Q: The target is the acyl carrier protein from Lachnospiraceae: MNNIEMKIRTIIERHMPSPGIEVIIGDDTDLVEDLGFDSISFFSLLLDLEQEFGISFLCFEIESLVFKNIIKMVKDKMQK
The starting binder is this nanobody, numbered sequentially along its chain: DVQLVESGGGLVQPGGSLRLSCAYSGSGYIILSVDWYRQAPGKERELVAGISSDLGLRADSTNYADSVKGRFTISRDSAKNTVYLQMNSLKPEDTAVYYCNAKALGARGSSKYWGQGTQVTVSS

Here is the predicted structure of the unmutated complex.
């Protein structure tokens, strides 16, 4: 597990709907179906990812709600 | 999946105003963008206005067809899961069925969904 993945995991956990139940986030975890994200929490997460990693997303670039694909999107944007 | 319901259409005199609503519902999705289209009798469906989340600007991004710029305003109330089209200074050529179209992200990626449409008639 690398530093980027750990930071993303922490940010995701910060935005999860309460009541603070511990949930295991795996590669195939869907933020909406498995973690209960809604539109507000999801876009708040994306804004925090932008700030943490110094990147910018465009809405059409958001193609997945799955943890491993969110990591890939962040890493791809960081290589620019 | 995502369901879209348009409302707010009706009969209005030229120069009048209407506010259309596009309410979206369903589970397991995130709405990325919503567009309004219209289709007049005997014509092809055309884009009127769109609204999308533009995280690079940290705000919603909007666009309009040239024929409605300055008269129509698209907006979103995410707490109500609704997109609005405020239509001012209506003209007879705005007469059409108005449809909302949403790009929604779910477990299998993104897809586009259409509402059933709401009639707008601008006539004396």
């Amino acid at each position: 597990m690398n530093n980027i993945e750990m930071k993303i995991r922490t940010i995701i956990e910060r935005h999860m709907p309460s009541p603070g139940i511990e949930v295991i986030i795996g590669d195939d975890t869907d933020l909406v179906e498995d973690l209960g994200f809604d539109s507000i929490s999801f876009f708040s997460l994306l804004l925090d990812l932008e700030q943490e990693f110094g990147i910018s997303f465009l809405c059409f670039e958001i193609e997945s709600l799955v943890f491993k694909n969110i990591i890939k999107m962040v890493k791809d944007k960081m290589q620019k | 999946d995502v369901q879209l319901v348009e409302s707010g259409g009706g009969l209005v005199q030229p120069g009048g105003s209407l506010r259309l609503s596009c309410a979206y519902s369903g589970s397991g999705y995130i709405i990325l963008s919503v567009d309004w289209y219209r289709q007049a009798p005997g014509k092809e469906r055309e884009l009127v206005a769109g609204i999308s989340s533009d995280l690079g600007l940290r705000a919603d991004s909007t666009n309009y067809a040239d024929s409605v710029k300055g008269r129509f305003t698209i907006s979103r109330d995410s707490a109500k899961n609704t997109v609005y089209l405020q239509m001012n200074s209506l003209k007879p050529e705005d007469t059409a069925v108005y449809y909302c179209n949403a790009k929604a992200l779910g477990a299998r990626g993104s897809s586009k969904y259409w509402g059933q449409g709401t009639q707008v008639t601008v006539s004396s």

A: All structures and binding outcomes here are computational, predicted by a model rather than measured.

Q: How does G56S/A107R change affinity for the target?

A: It probably raises it. The starting nanobody has no reliable placement, but this candidate does. In CDR3, R107 forms salt bridges with target E33 and D34, hydrogen-bonds to the backbone of D28 and rests against D30. S56, in CDR2, makes no lasting contact. Arginine suits this acidic patch, though neither substitution is tested alone. The pair becomes the incumbent.

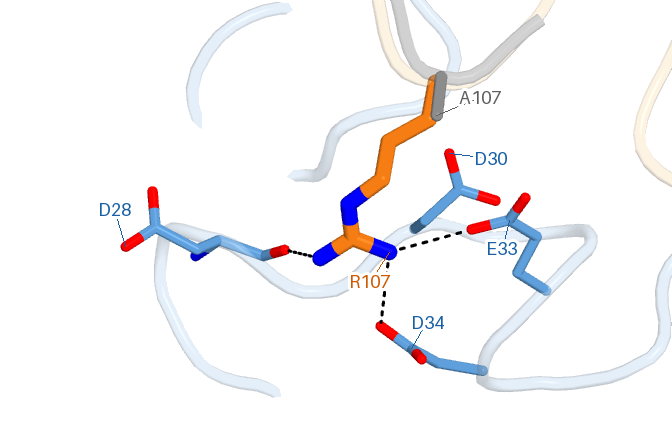
A107R beside target D28, D30, E33 and D34, with the old side chain gray, the new orange and the target blue. Throughout, dashed lines are the polar contacts of just the one model drawn; the text goes by what most predictions agree on, which may be fewer bonds.

Q: Does the Y29E/G106S variant bind more tightly than the incumbent?

A: No; predicted binding is weaker. Binder Y29, in CDR1, grazes target V32, and binder G106, in CDR3, grazes target L65. The candidate has no dependable pose, and such faint contacts do not explain why.

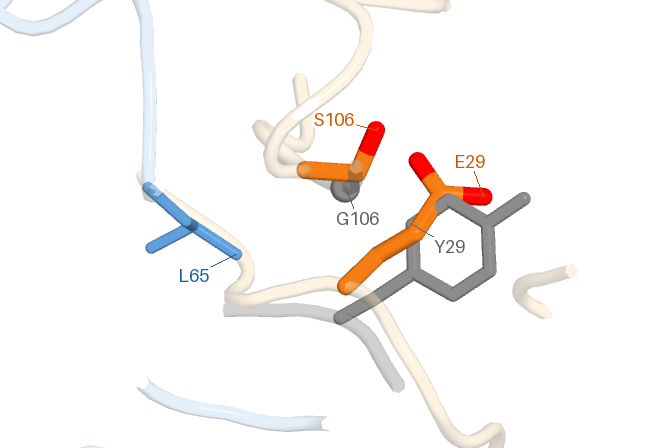
Y29E/G106S laid onto the incumbent's pose, near target L65.

Q: Is the effect of L32V/L105I positive, negative or null?

A: Strongly negative in the prediction, with no reliable placement left. Binder L105 lies against target F42 and I62 through L65, while CDR1's L32 brushes target F43 and I62. Both replacements remain hydrophobic, so shape may matter at one or both sites.

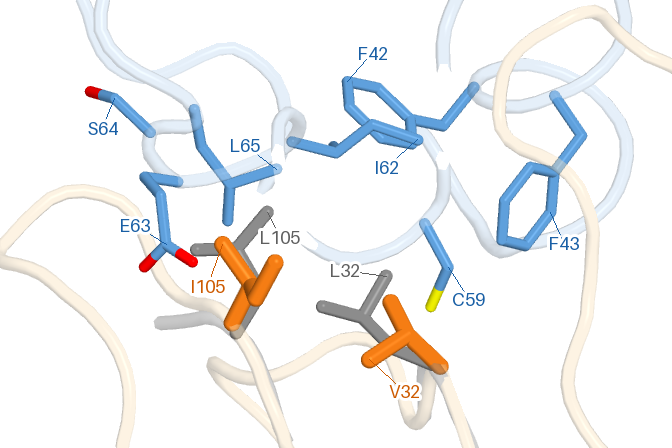
L32V/L105I laid onto the incumbent's pose, near target F42, F43 and I62 through L65.

Q: Is L105M/R107I a weaker or stronger partner?

A: Much weaker, the model suggests, and its pose is uncertain. Isoleucine cannot reproduce binder R107's salt bridges to target E33 and D34. That is a plausible cause, but methionine replaces the well-embedded L105 at the same time.

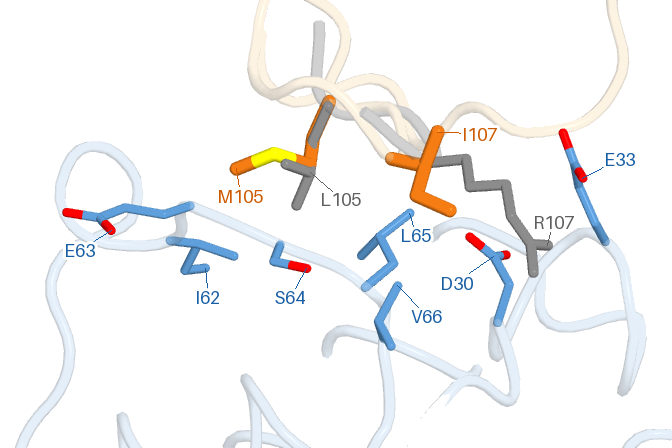
L105M/R107I near target D30, E33 and I62 through V66.

Q: How does L55N/L105K change affinity?

A: It probably lowers it, and the pose becomes unreliable. Binder L55, in CDR2, sits among target F43, L46, L47 and F57. Both leucines give up largely hydrophobic surroundings that would seem a poor home for an amide or a charge.

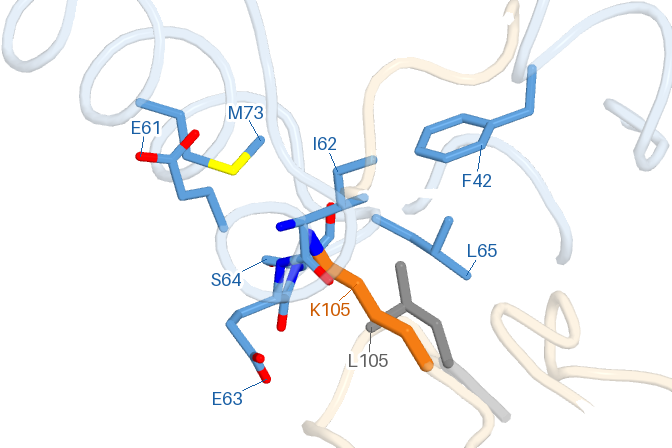
L105K laid onto the incumbent's pose, near target F42 and E61 through L65.

Q: Does Y29I/L32N bind more tightly?

A: No; computed binding is far weaker, with no settled pose. Binder Y29 has only a light touch on target V32 to lose. Asparagine at binder position 32 would bring a polar group toward target F43 and I62, a possible mismatch that this pair cannot isolate.

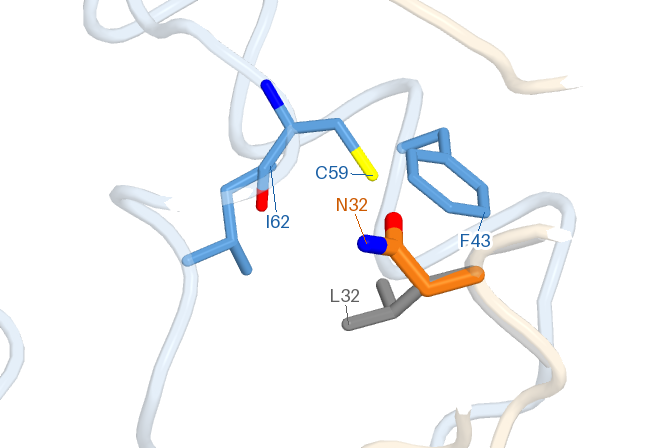
L32N laid onto the incumbent's pose, near target F43, C59 and I62.

Q: Is the effect of S56G/L105Y positive, negative or null?

A: Heavily negative, as modelled, and the candidate cannot be placed reliably. Tyrosine may be too bulky for binder L105's spot between target F42 and L65. Binder S56 has no regular target contact, but glycine there could loosen CDR2.

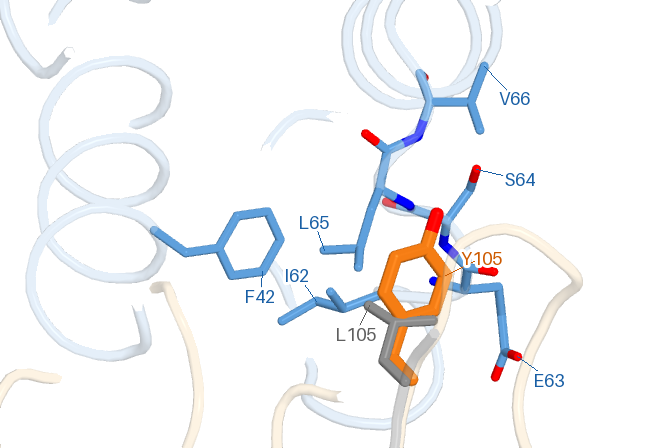
L105Y laid onto the incumbent's pose, near target F42 and I62 through V66.

Q: Is S53V a weaker or stronger partner?

A: Stronger, by prediction. This CDR2 position meets target F43 both before and after, and valine presumably offers the ring a better nonpolar surface. The gain comes even though target E63 loses a salt bridge from binder K103 and a hydrogen bond from binder S110. S53V joins the incumbent.

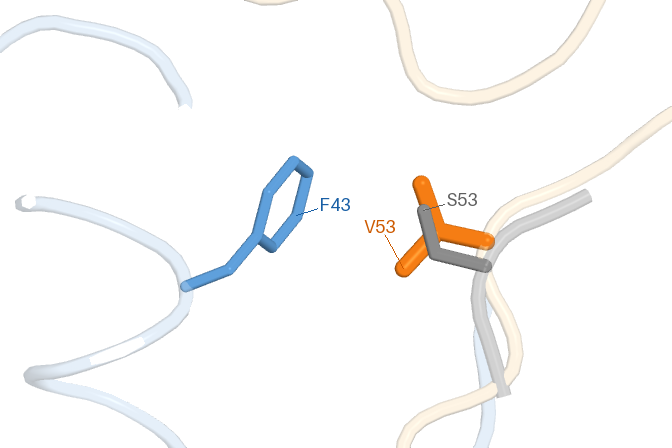
S53V beside target F43.

Q: How does K112D change affinity?

A: It probably leaves it about unchanged. Neither lysine nor aspartate at this CDR3 position keeps in contact with the target, which may be why reversing the charge matters so little. The incumbent keeps K112.

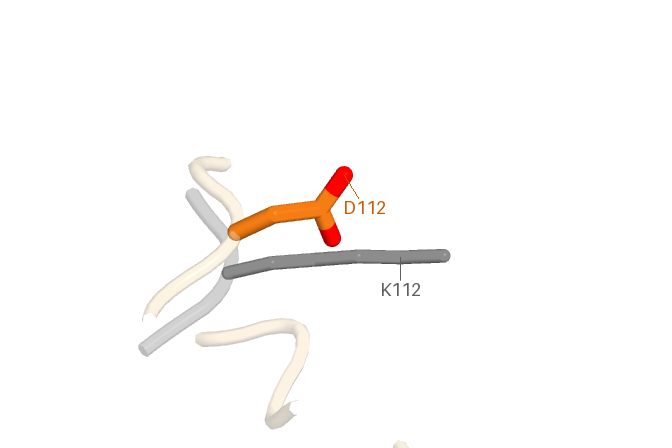
K112D, with no target residue close enough to draw.

Q: Does L32F/S110A bind more tightly?

A: No; it is expected to bind far more weakly. Binder F32 keeps leucine's contact with target F43 and adds C59, while position 110 still just skims target E63. However, binder I30 loses target S39, and binder L55 loses target E50 and F57. The larger ring may unseat the neighboring loops, though S110A could contribute.

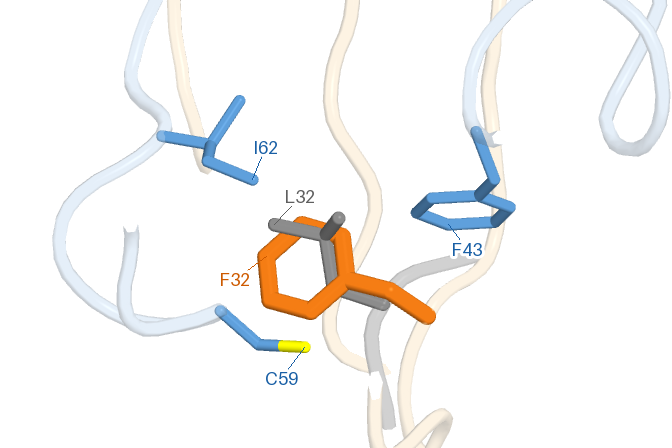
L32F beside target F43, C59 and I62.

Q: Is the effect of L32G positive, negative or null?

A: The prediction is sharply negative, and the pose is no longer dependable. Glycine removes the side chain that meets target F43 and makes CDR1 more flexible. This lone substitution suggests that binder L32 matters more than its modest contacts imply.

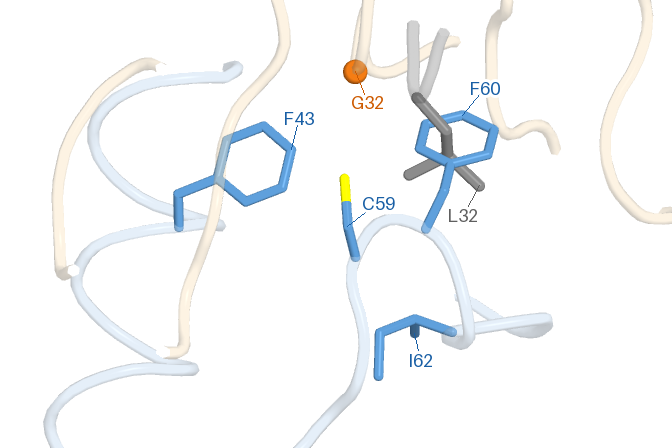
L32G near target F43, C59, F60 and I62.

Q: Is G28M/L55F a weaker or stronger partner?

A: Far weaker, it appears from the model, which finds no convincing placement. Binder G28, in CDR1, skirts target V32, E33 and L65; binder L55 nestles among target F43, L46, L47, E50 and F57. Both substitutions add bulk, so either could cause crowding.

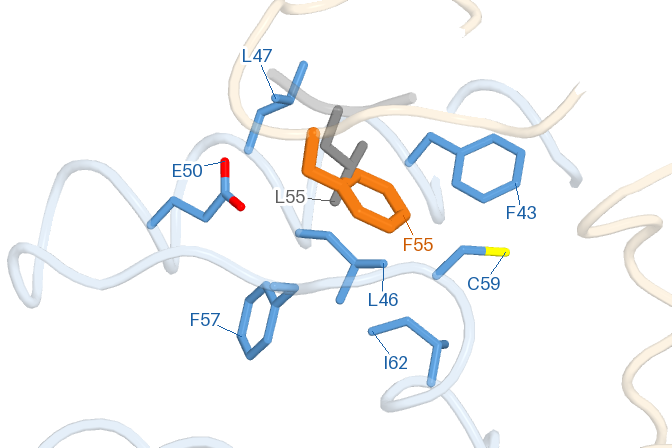
L55F among target F43, L46, L47, E50 and F57.

Q: How does K103R change affinity?

A: It is predicted to raise it. Binder K103 only brushes target F60, whereas arginine hydrogen-bonds to the backbone of target C59 and I62. Its guanidinium group can reach several carbonyls at once, which likely outweighs binder L105 losing touch with target I62. K103R is carried forward.

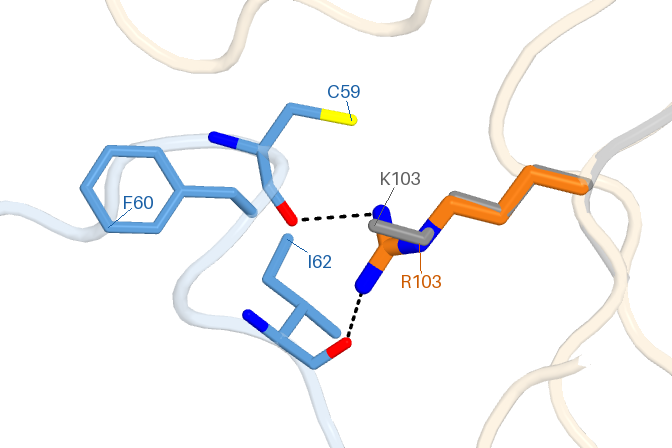
K103R beside target C59, F60 and I62.

Q: Does V53S bind more tightly than the incumbent?

A: No; modelled binding is much weaker. Serine still touches target F43, so the contact itself does not explain the drop. Together with the earlier gain from S53V, the reversal suggests that the ring prefers a nonpolar neighbor.

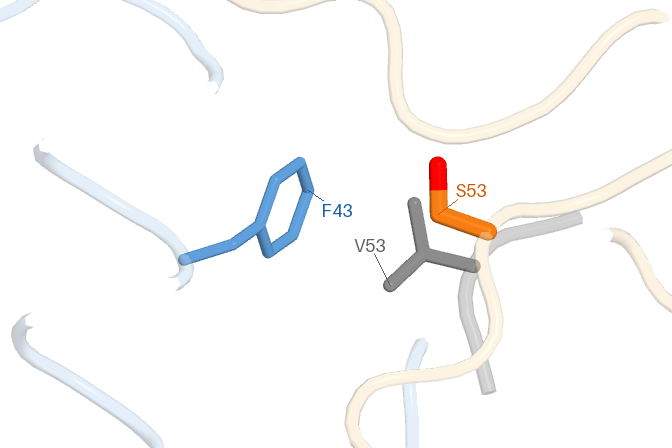
V53S beside target F43.

Q: Is the effect of R58I positive, negative or null?

A: Essentially null in the prediction. Binder R58, in CDR2, leans on target L47, which isoleucine hardly reaches, while binder L105 regains target I62. The arginine's charge seems dispensable here, but the incumbent stays as it is.

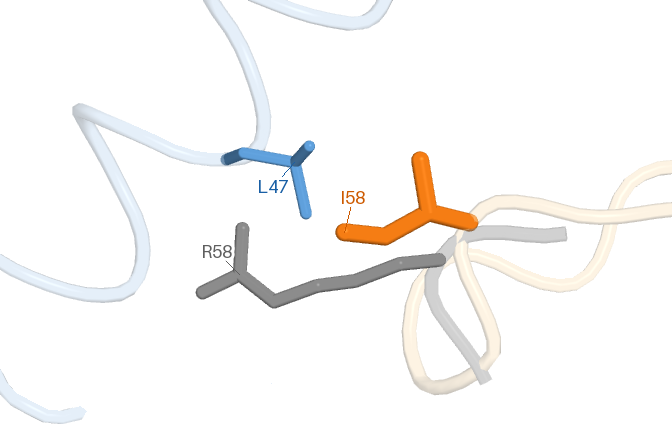
R58I beside target L47.

Q: Is L55M a weaker or stronger partner?

A: Weaker, the model indicates. Methionine keeps target L46, L47 and E50 but loses both aromatic neighbors, F43 and F57, although binder L105 recovers target I62. Branched leucine seems to fill this site better than a slender, flexible chain.

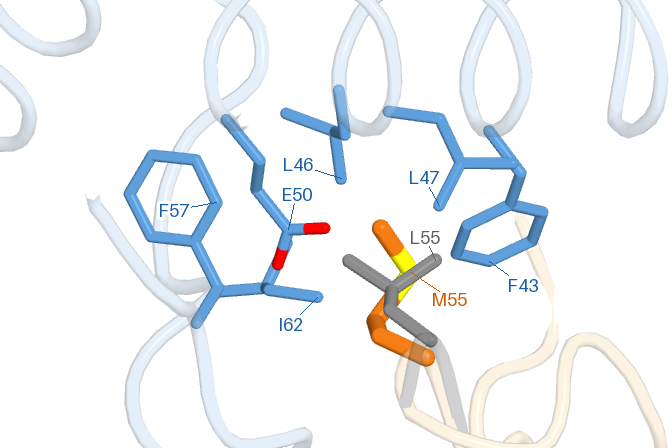
L55M among target F43, L46, L47, E50 and F57.

Q: How does I30P change affinity?

A: It probably lowers it. Binder I30, in CDR1, spans target V32, D38, S39, F42, F43 and L65, and proline drops the first two. Binder R107 also loses its hydrogen bond to target D28. New contacts from binder Y29 to target V32 and L65, and from binder L105 to target I62, apparently cannot offset proline's shorter reach and rigid backbone.

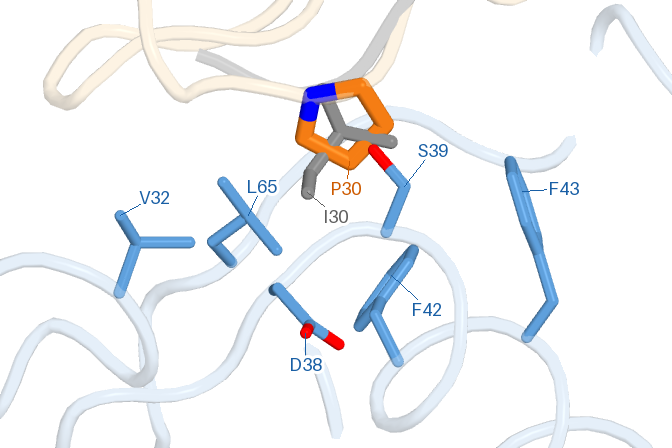
I30P among target V32, D38, S39, F42, F43 and L65.

Q: Does S52M/L105V bind more tightly?

A: Yes, it is predicted to. In CDR2, S52 scarcely reaches target C59, whereas the longer, nonpolar methionine settles against it. Binder V105 keeps target E63, S64 and L65 but gives up F42. Methionine may supply the gain, though the two effects cannot be separated. Both substitutions enter the incumbent.

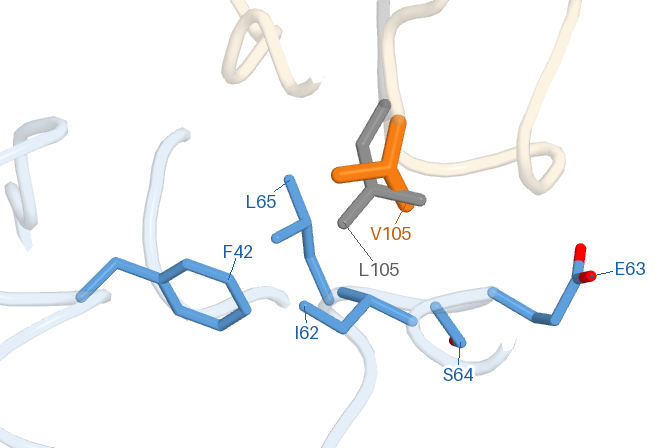
L105V near target F42 and I62 through L65.

Q: Is the effect of G28W positive, negative or null?

A: Severely negative by computation, leaving no trustworthy pose. Binder G28 passes close to target V32, E33 and L65, where tryptophan may simply not fit. The loop might also need glycine's backbone freedom. Either reading agrees with the G28M/L55F candidate.

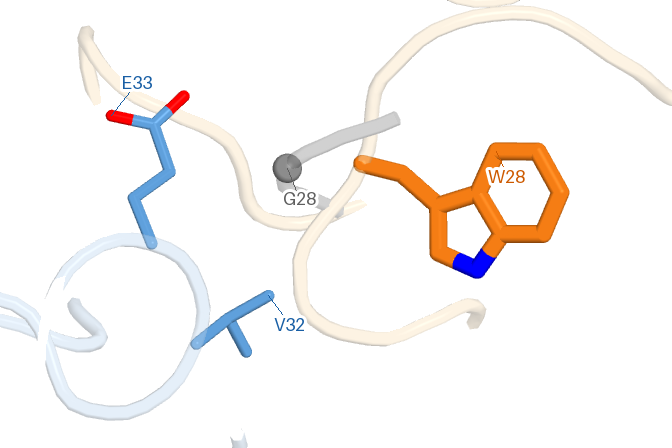
G28W laid onto the incumbent's pose, near target V32 and E33.

Q: Which design is best overall?

A: The incumbent, carrying S52M/S53V/G56S/K103R/L105V/A107R. It has a confidently modelled interface and is predicted to bind far better than the start. Its sequence is: DVQLVESGGGLVQPGGSLRLSCAYSGSGYIILSVDWYRQAPGKERELVAGIMVDLSLRADSTNYADSVKGRFTISRDSAKNTVYLQMNSLKPEDTAVYYCNARAVGRRGSSKYWGQGTQVTVSS

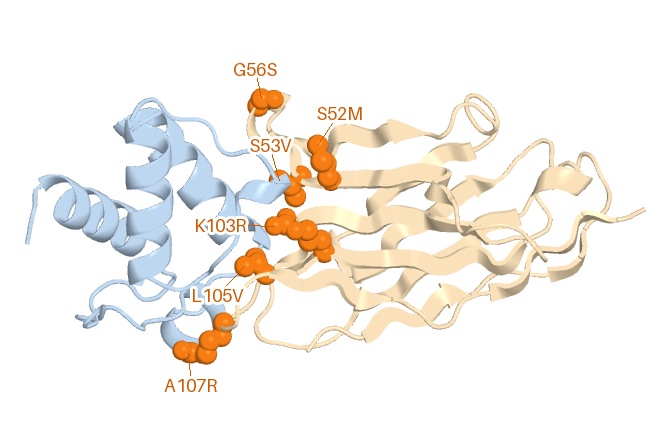
The final complex, target pale blue and binder pale orange, with side chains that differ from the start as orange spheres.

Q: What does this target want from a binder?

A: The predictions favor a closely fitted hydrophobic center around target F43, met by binder I30, L32, V53 and L55. I30 also reaches target F42 and L65, and L55 extends to target L46, L47 and F57. Next to these, binder M52 covers target C59 and binder V105 lies along target E63 through L65, although those two are supported only as a pair.

Two binder arginines supply the polar contacts. R103 hydrogen-bonds to the backbone of target C59, F60 and I62, and is preferred over lysine. R107 faces the acidic E33 and D34 of the target, though its contribution is never isolated. Binder positions 58 and 112 tolerate the substitutions tried.

The predictions argue against bulk at binder position 28, proline at 30, glycine at 32, serine at 53 and methionine at 55. Every candidate that replaces L32 or L55 fares worse, even with another hydrophobic residue, so the model appears to favor side chains of a particular size and shape as well as nonpolar character.